The target is Activator of Hsp90 ATPase homologue 1/2-like C-terminal domain-containing protein.

Target sequence: MRSVRGATVGDGTADREIVITRVISAPQELVFKAFTEVRHLSRWWGPDGFTTTTRAFEFRVGGEWNFVMHGPDGTDYQEWISWTEIAPPERIALLHGESRGDPNAFESVLTFESDGAAATRIEMHTLFPTKELRDEAIEKYHAIEGGQQTLSNLAAYVAEIVRKEVEG

Starting nanobody, numbered sequentially along the chain: EVQLVESGGGLVQPGGSLTLSCAASGFTLSSYFNAWYRQAPGKKRELVAGIDPNGGTKYMDSVKGRFTISRDNAKNSVYLQMNSLRAEDTAVYYCATFAGRRPIPSSVWGQGTLVTVSS

Computed backbone of the complex, before any changes:
């Protein structure tokens, strides 16, 4: 899970990491597919109460998702994601910040592992530039809860897709 | 570990009043945007009222003049005073808190409290 470190000797990145895992009742390929098109991402991405408006989207290594998150208080948050690795159906790596070159940008690696024919174990491994940014994300912005809620929304979205496919 | 707990829901006659309370634990409520939402059966959840860290408030149009959101920092609680209640105010009411800053936006929600306006 260390995206930029290969050594096993005390690399010290644990205090900059958040790891969130969930089992989703859907096939691996479907769960992966939910990241590949903005029409899917816009339905499930982010915690409850926020909406998104996409300015640009290209799902390829080196491609970007440039979007705005709209908060319920009327605040707009500029968002930028660069896709750094795409290995269908098992892995996506990305860099996420406010804009290209954001010094506070963080890395996330998502892995998708089959857990039987109808379930997927997803892991979202986030690495912050500093311990202080990780700690602020947890303590001030409740990033663990936000990440868990985001994966819950993904689970609900893909369950809806599975139900529609079974029905017709 | 963060938590919001609502209370104060119940059955009330049209024209009546009710006060909803939301107590926060694990974080300081006044540092965030706090809101009351409601959801009637078969309808989308909608923002009813909100209060920001500076005390600024906002309301949906249909409740302006009837509902008042407030915050008591000493009790780490937010309130919704509902007056002149109507049948269309019947819903499950949720307290929510929003930290929409980097790197991952978040929201925390209570369990909901049912308000029924019926004669």

Binding was never measured; all structures and outcomes described here are computed predictions.

## Mutant 1: F98L

F98, in the binder's CDR3 loop, rests against G49, F50 and P72 of the target. As a result of F98L, predicted affinity decreases sharply, and the starting nanobody remains the working design. The model cannot place this mutant reliably on the target. Leucine is also hydrophobic, so the site probably depends on the size and flat shape of the phenyl ring.

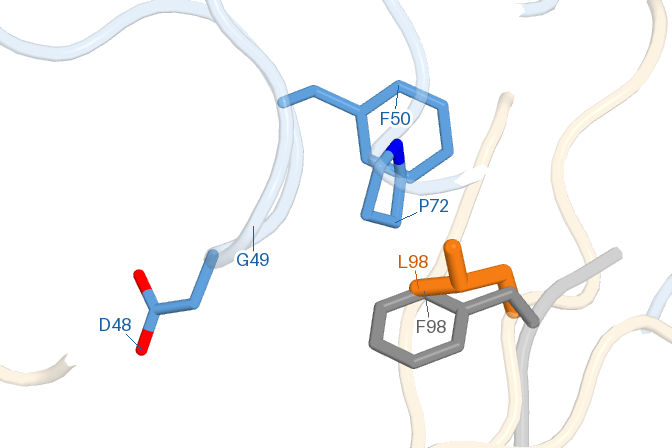
F98L, with the old side chain in gray, the new one in orange, and target residues D48, G49, F50 and P72 in blue. The close-ups each come from a single predicted structure, whose polar contacts are dashed; some don't hold up in repeat predictions, and the text doesn't count them.

## Mutant 2: R102F+S107H

Both mutations lie in CDR3, where R102 forms a salt bridge with target E98 and S107 hydrogen-bonds to target Q149 and the D48 backbone. The R102F+S107H mutant is predicted to bind far worse and is set aside. No dependable bound structure emerges. Losing the charge pair or crowding the serine's site could each be responsible.

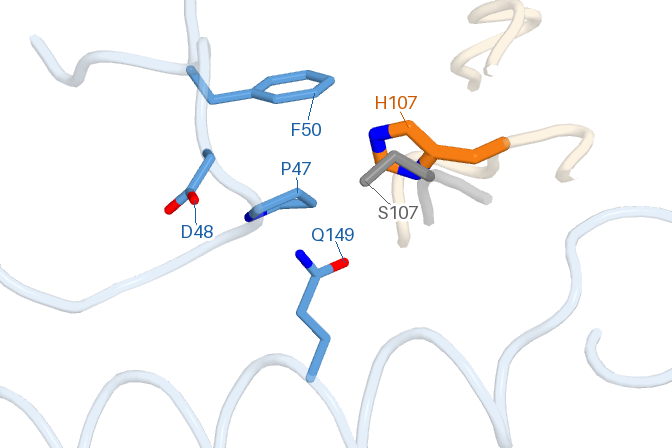
S107H beside target residues P47, D48, F50 and Q149.

## Mutant 3: F98N+I104L

This CDR3 pair replaces the ring lying against target G49, F50 and P72, along with an isoleucine that only grazes target F106. With F98N+I104L, the binder is expected to hold the target far less firmly, and neither mutation is kept. Its position on the target is uncertain. Given the result with F98L, the small, polar asparagine is the likelier cause, although I104L is not tested alone.

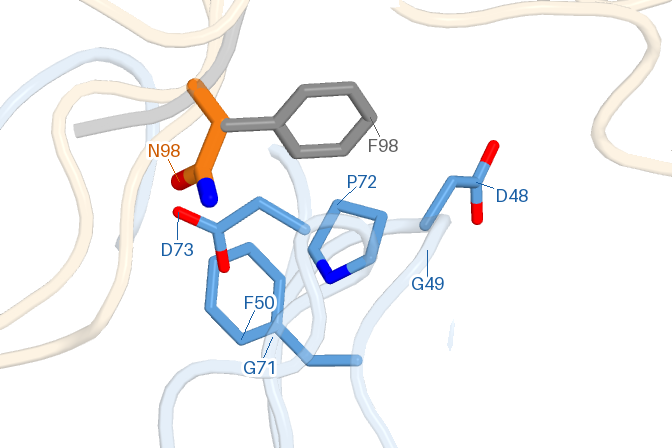
F98N with target residues G49, F50, P72 and their neighbours.

## Mutant 4: P105L

P105, in CDR3, touches the target's strand residues F50 and M69. When the binder is modified by P105L, its predicted affinity rises greatly, and this mutant becomes the working design. Leucine keeps those partners and also reaches target P47 and Y77, while binder I104 gains contact with target A137. The longer side chain appears to fill a hydrophobic patch that proline covers only in part.

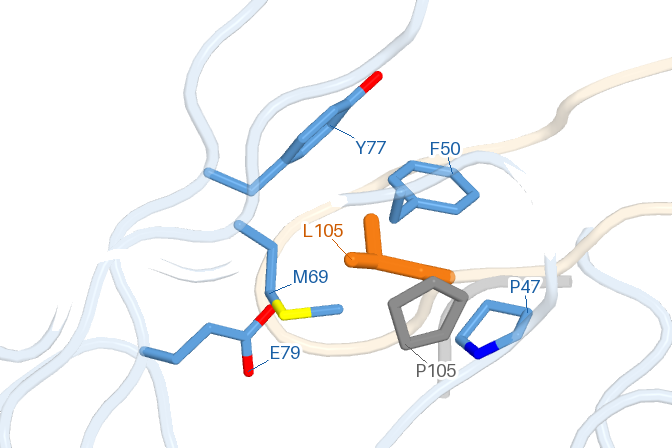
P105L among target residues P47, F50, M69, Y77 and E79.

## Mutant 5: K58H+A99Y

K58, in CDR2, hydrogen-bonds to the backbone of target P72, and A99, in CDR3, sits against target Y141. Per the model, binding after K58H+A99Y moves steeply downward, so the working design stands. H58 has no consistent partner. Y99 touches target Y141 and H142, but binder S106 loses its contact with H142. The missing lysine bond and crowding by tyrosine are both plausible causes.

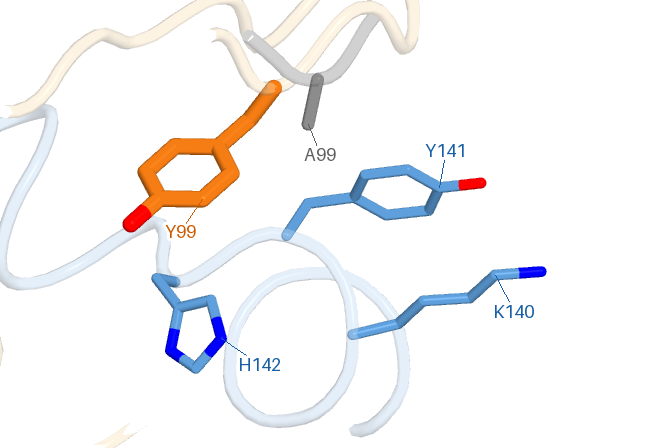
A99Y beside target residues K140, Y141 and H142.

## Mutant 6: S107Y

Here an aromatic residue replaces the CDR3 serine that bonds to target Q149 and the D48 backbone. S107Y greatly weakens predicted binding and is discarded. The model finds no convincing arrangement of the complex. The site probably has room only for a small polar side chain, which would also fit the result for the pair containing S107H.

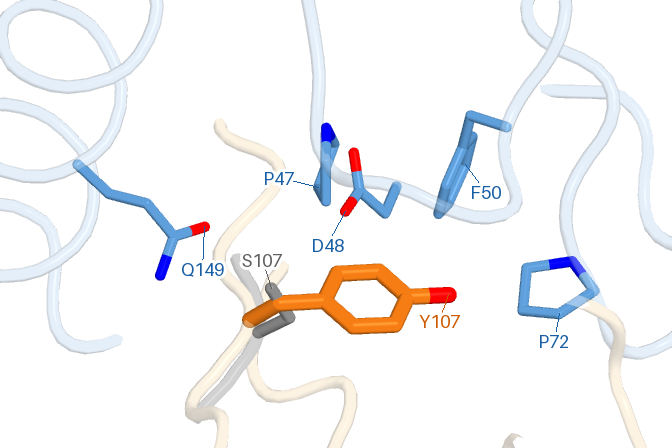
S107Y with target residues P47, D48, F50, P72 and Q149.

## Mutant 7: F98H

Histidine puts a smaller, more polar ring where binder F98 meets target G49, F50 and P72. As a result of F98H, computed affinity decreases greatly, and phenylalanine stays. H98 still touches F50 and P72 but misses G49. Binder S107 also loses its bonds to target Q149, and binder R102 its contact with target Y77. Taken with leucine and asparagine, this suggests that position 98 needs a side chain both aromatic and nonpolar.

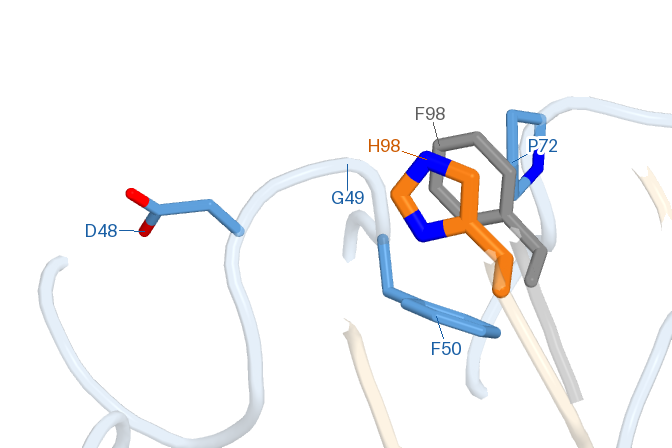
F98H beside target residues D48, G49, F50 and P72.

## Mutant 8: F27S+L105I

F27, in CDR1, leans on target H142, while L105 in CDR3 covers target P47, F50, M69 and Y77. The F27S+L105I mutant is predicted to bind better and becomes the working design. S27 hydrogen-bonds to H142, and I105 keeps the leucine's partners. Further hydrogen bonds appear from the binder's V2 backbone to target E145, from binder Y32 to H142, and from binder R102 to the target's D76 backbone. A polar partner may suit H142, or isoleucine may fit its patch more closely, but the two effects cannot be separated.

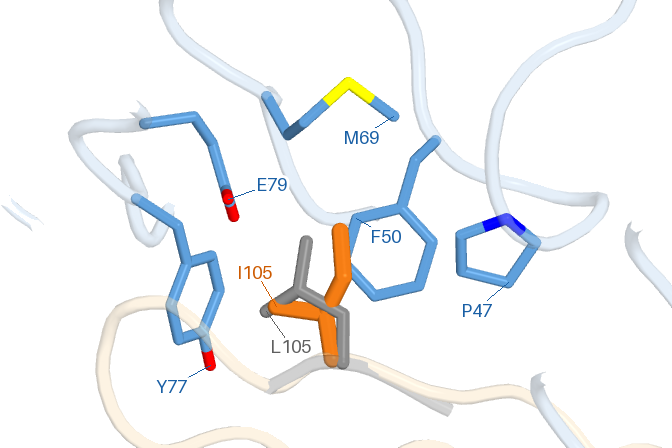
L105I among target residues P47, F50, M69, Y77 and E79.

## Mutant 9: F33Q+S106D

F33, in CDR1, lies against the target's loop residues P72 and D73. S106, in CDR3, bonds to the backbone of target Y141 and touches H142. With F33Q+S106D, the modelled binder holds the target far less firmly, and the pair is dropped. The complex is too uncertain for contacts to be read. Glutamine may give up useful ring packing, and aspartate may bring an unfavorable charge near target E145.

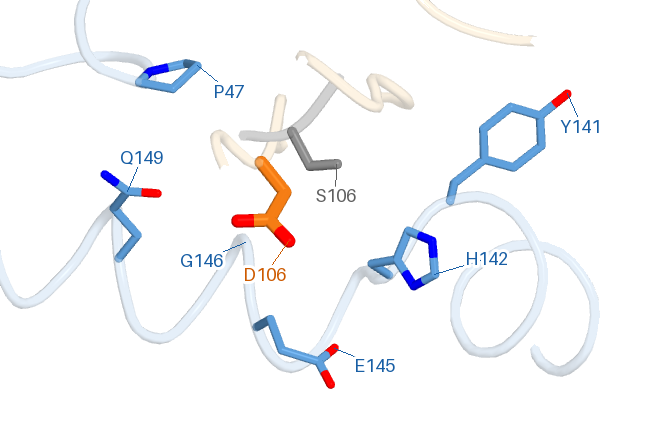
S106D with target residues P47, Y141, H142, E145, G146 and Q149.

## Mutant 10: I105P

This mutation restores the starting proline where binder I105 contacts target P47, F50, M69 and Y77. Through I105P, predicted affinity falls sharply, so isoleucine is retained. Proline reaches only F50 and M69, and nearby contacts shift: binder R102 loses target D76 and Y77, while binder P103 exchanges target H96 for F128 and A143. Proline probably underfills the patch, and its constrained backbone may also reshape the loop.

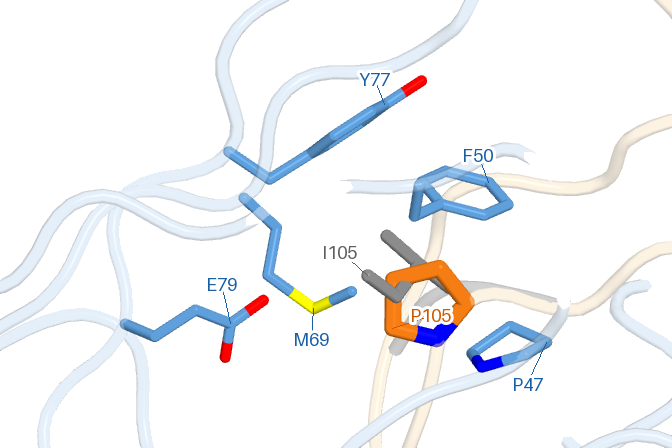
I105P among target residues P47, F50, M69, Y77 and E79.

## Mutant 11: P103V+I105P

P103, in CDR3, touches the target's strand residues H96, G97 and F106, and is changed here together with I105 on the hydrophobic patch. In the model, binding after P103V+I105P moves far downward, leaving the working design as it is. V103 adds target E79 and E98, but P105 lacks target P47, and the hydrogen bonds from binder Y32 and R102 to target H142 and D76 disappear. Since I105P alone causes a large predicted loss, the pair says little about valine.

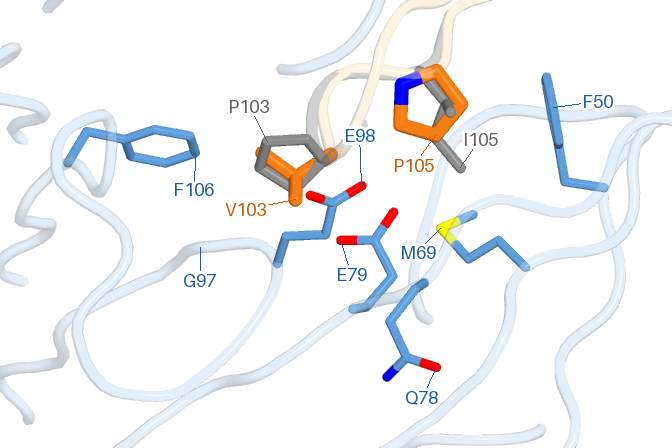
P103V+I105P with target residues F50, M69, E79, G97, E98 and F106.

## Mutant 12: P103F

The CDR3 proline facing target H96, G97 and F106 now gives way to a large aromatic residue. P103F improves predicted binding and joins the working design. F103 keeps those partners and extends to target E98 and N104. This broader packing seems to outweigh losses elsewhere, namely the bond from binder Y32 to target H142 and the contacts of binder R102 with target D76 and Y77.

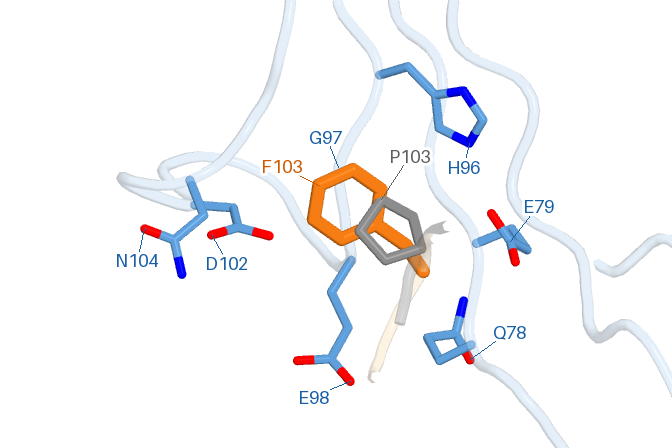
P103F beside target residues E79, H96, G97, E98, D102 and N104.

## Mutant 13: S27R

S27, in CDR1, sits against target H142 and hydrogen-bonds to it. As a result of S27R, predicted affinity decreases, and serine is kept. Arginine makes the same kinds of contact with H142, but binder V2 loses target E145 and binder Y32 no longer rests on H142. The long, charged side chain may disturb its neighbours even while preserving its own bond.

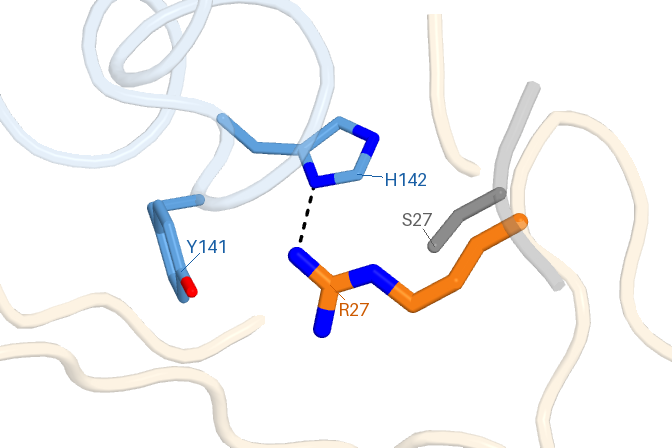
S27R beside target residues Y141 and H142.

## Mutant 14: F103L

F103, in CDR3, spans target H96, G97, E98, N104 and F106. The F103L mutant is expected to bind worse and is not carried forward. Leucine loses N104 while keeping the other partners, and binder I104 picks up target F128. Neither proline nor valine reaches N104 either, which suggests that the ring's advantage lies in its reach and broad surface.

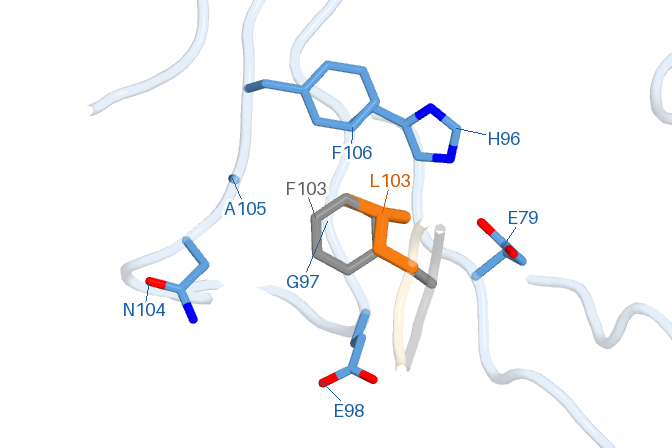
F103L among target residues H96, G97, E98, N104 and F106.

## Mutant 15: G100E

G100, in CDR3, makes only glancing contact with target Y77 and Y141. With G100E, the binder is predicted to hold the target much less firmly, so glycine stays. The glutamate lies against Y77 and hydrogen-bonds to it, and binder A99 gains target H142, but the new carboxylate sits close to target D73. Repulsion between these acids probably outweighs the added contacts, and losing glycine's flexibility may contribute.

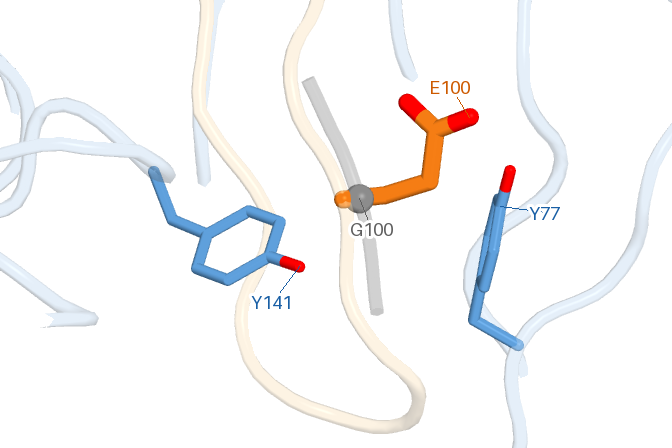
G100E beside target residues Y77 and Y141.

## Mutant 16: Y32H+G100F

Y32, in CDR1, bonds to the backbone of target K140 and rests on K140 and H142, whereas binder G100 merely brushes target Y77 and Y141. Once the binder carries Y32H+G100F, its computed affinity falls, and the pair is rejected. F100 meets target F50 and Y77, and binder R101 gains packing against target E136, but H32 scarcely reaches the tyrosine's partners. The lost tyrosine contacts may explain the decline, although a cost from replacing glycine cannot be excluded.

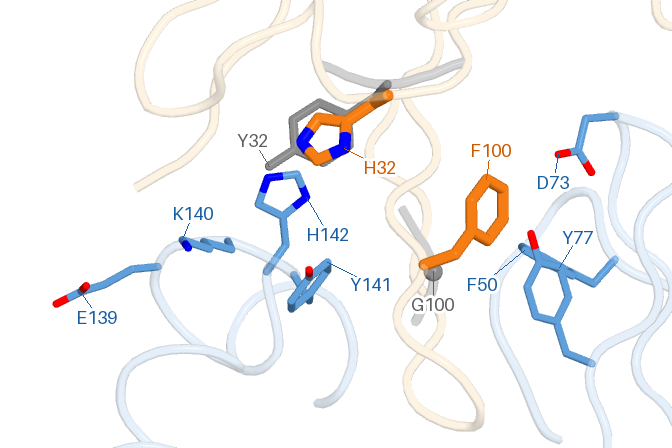
Y32H+G100F with target residues F50, D73, Y77, K140, Y141 and H142.

## Mutant 17: R102K

In the working design, R102 of CDR3 forms salt bridges with target E98 and D102. Per the model, binding after R102K moves neither up nor down to any clear degree, and arginine is retained. Lysine touches E98 but forms neither bridge. Those particular bridges therefore seem dispensable, perhaps because a positive charge near this acidic loop is enough.

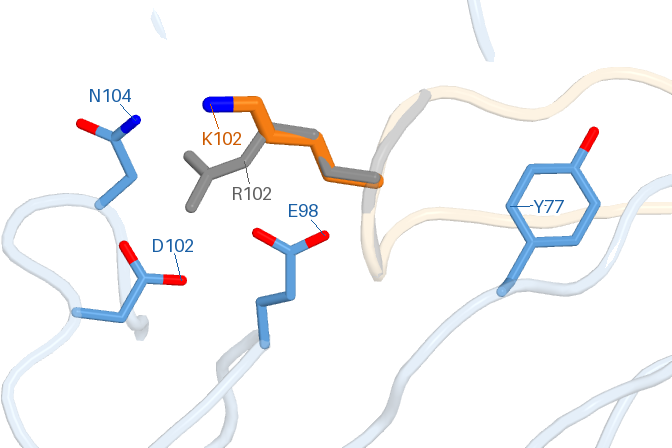
R102K beside target residues Y77, E98, D102 and N104.

## The resulting design and its interface

The best design of the series is mutant 12, which differs from the start by F27S+P103F+P105I. It is predicted to bind far better than the starting nanobody, and its interface is modelled with confidence.

Final sequence: EVQLVESGGGLVQPGGSLTLSCAASGSTLSSYFNAWYRQAPGKKRELVAGIDPNGGTKYMDSVKGRFTISRDNAKNSVYLQMNSLRAEDTAVYYCATFAGRRFIISSVWGQGTLVTVSS

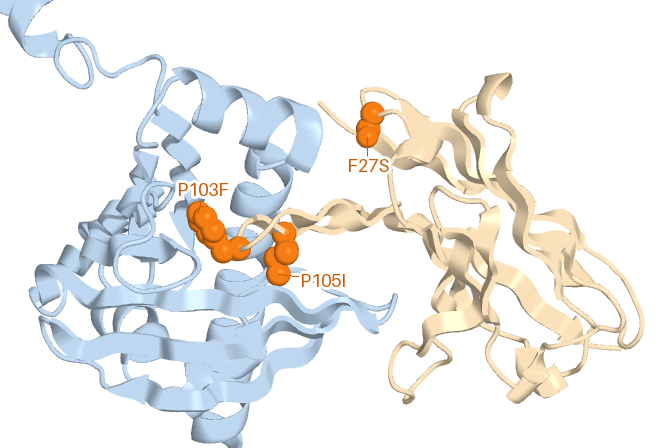
The whole final complex, with the target in pale blue, the binder in pale orange, and the side chains of F27S+P103F+P105I as orange spheres.

The predictions favor a binder whose CDR3 presents well-fitted hydrophobic side chains to the target's strands and adjoining loops. Position 98 prefers phenylalanine against target G49, F50 and P72. Position 105 prefers isoleucine or leucine on the patch formed by target P47, F50, M69 and Y77. At position 103, phenylalanine fares best of the residues tried, covering target H96, G97 and F106 and reaching E98 and N104.

Around this core, the favored design keeps small residues at binder A99, G100, S106 and S107, with both serines bonding to the target backbone. Binder S27 and Y32 engage target H142 and K140, while binder F33 and K58 meet the target loop at P72, although much of the evidence for these surrounding positions comes from paired mutations. Position 102 accepts either arginine or lysine beside target E98.

The predictions argue against proline at binder position 105, smaller or polar replacements at 98, a bulky ring at 107, arginine at 27, and an acid at 100 near target D73. They favor added contact where the side chain suits the local shape and charge, as at 103 and 105.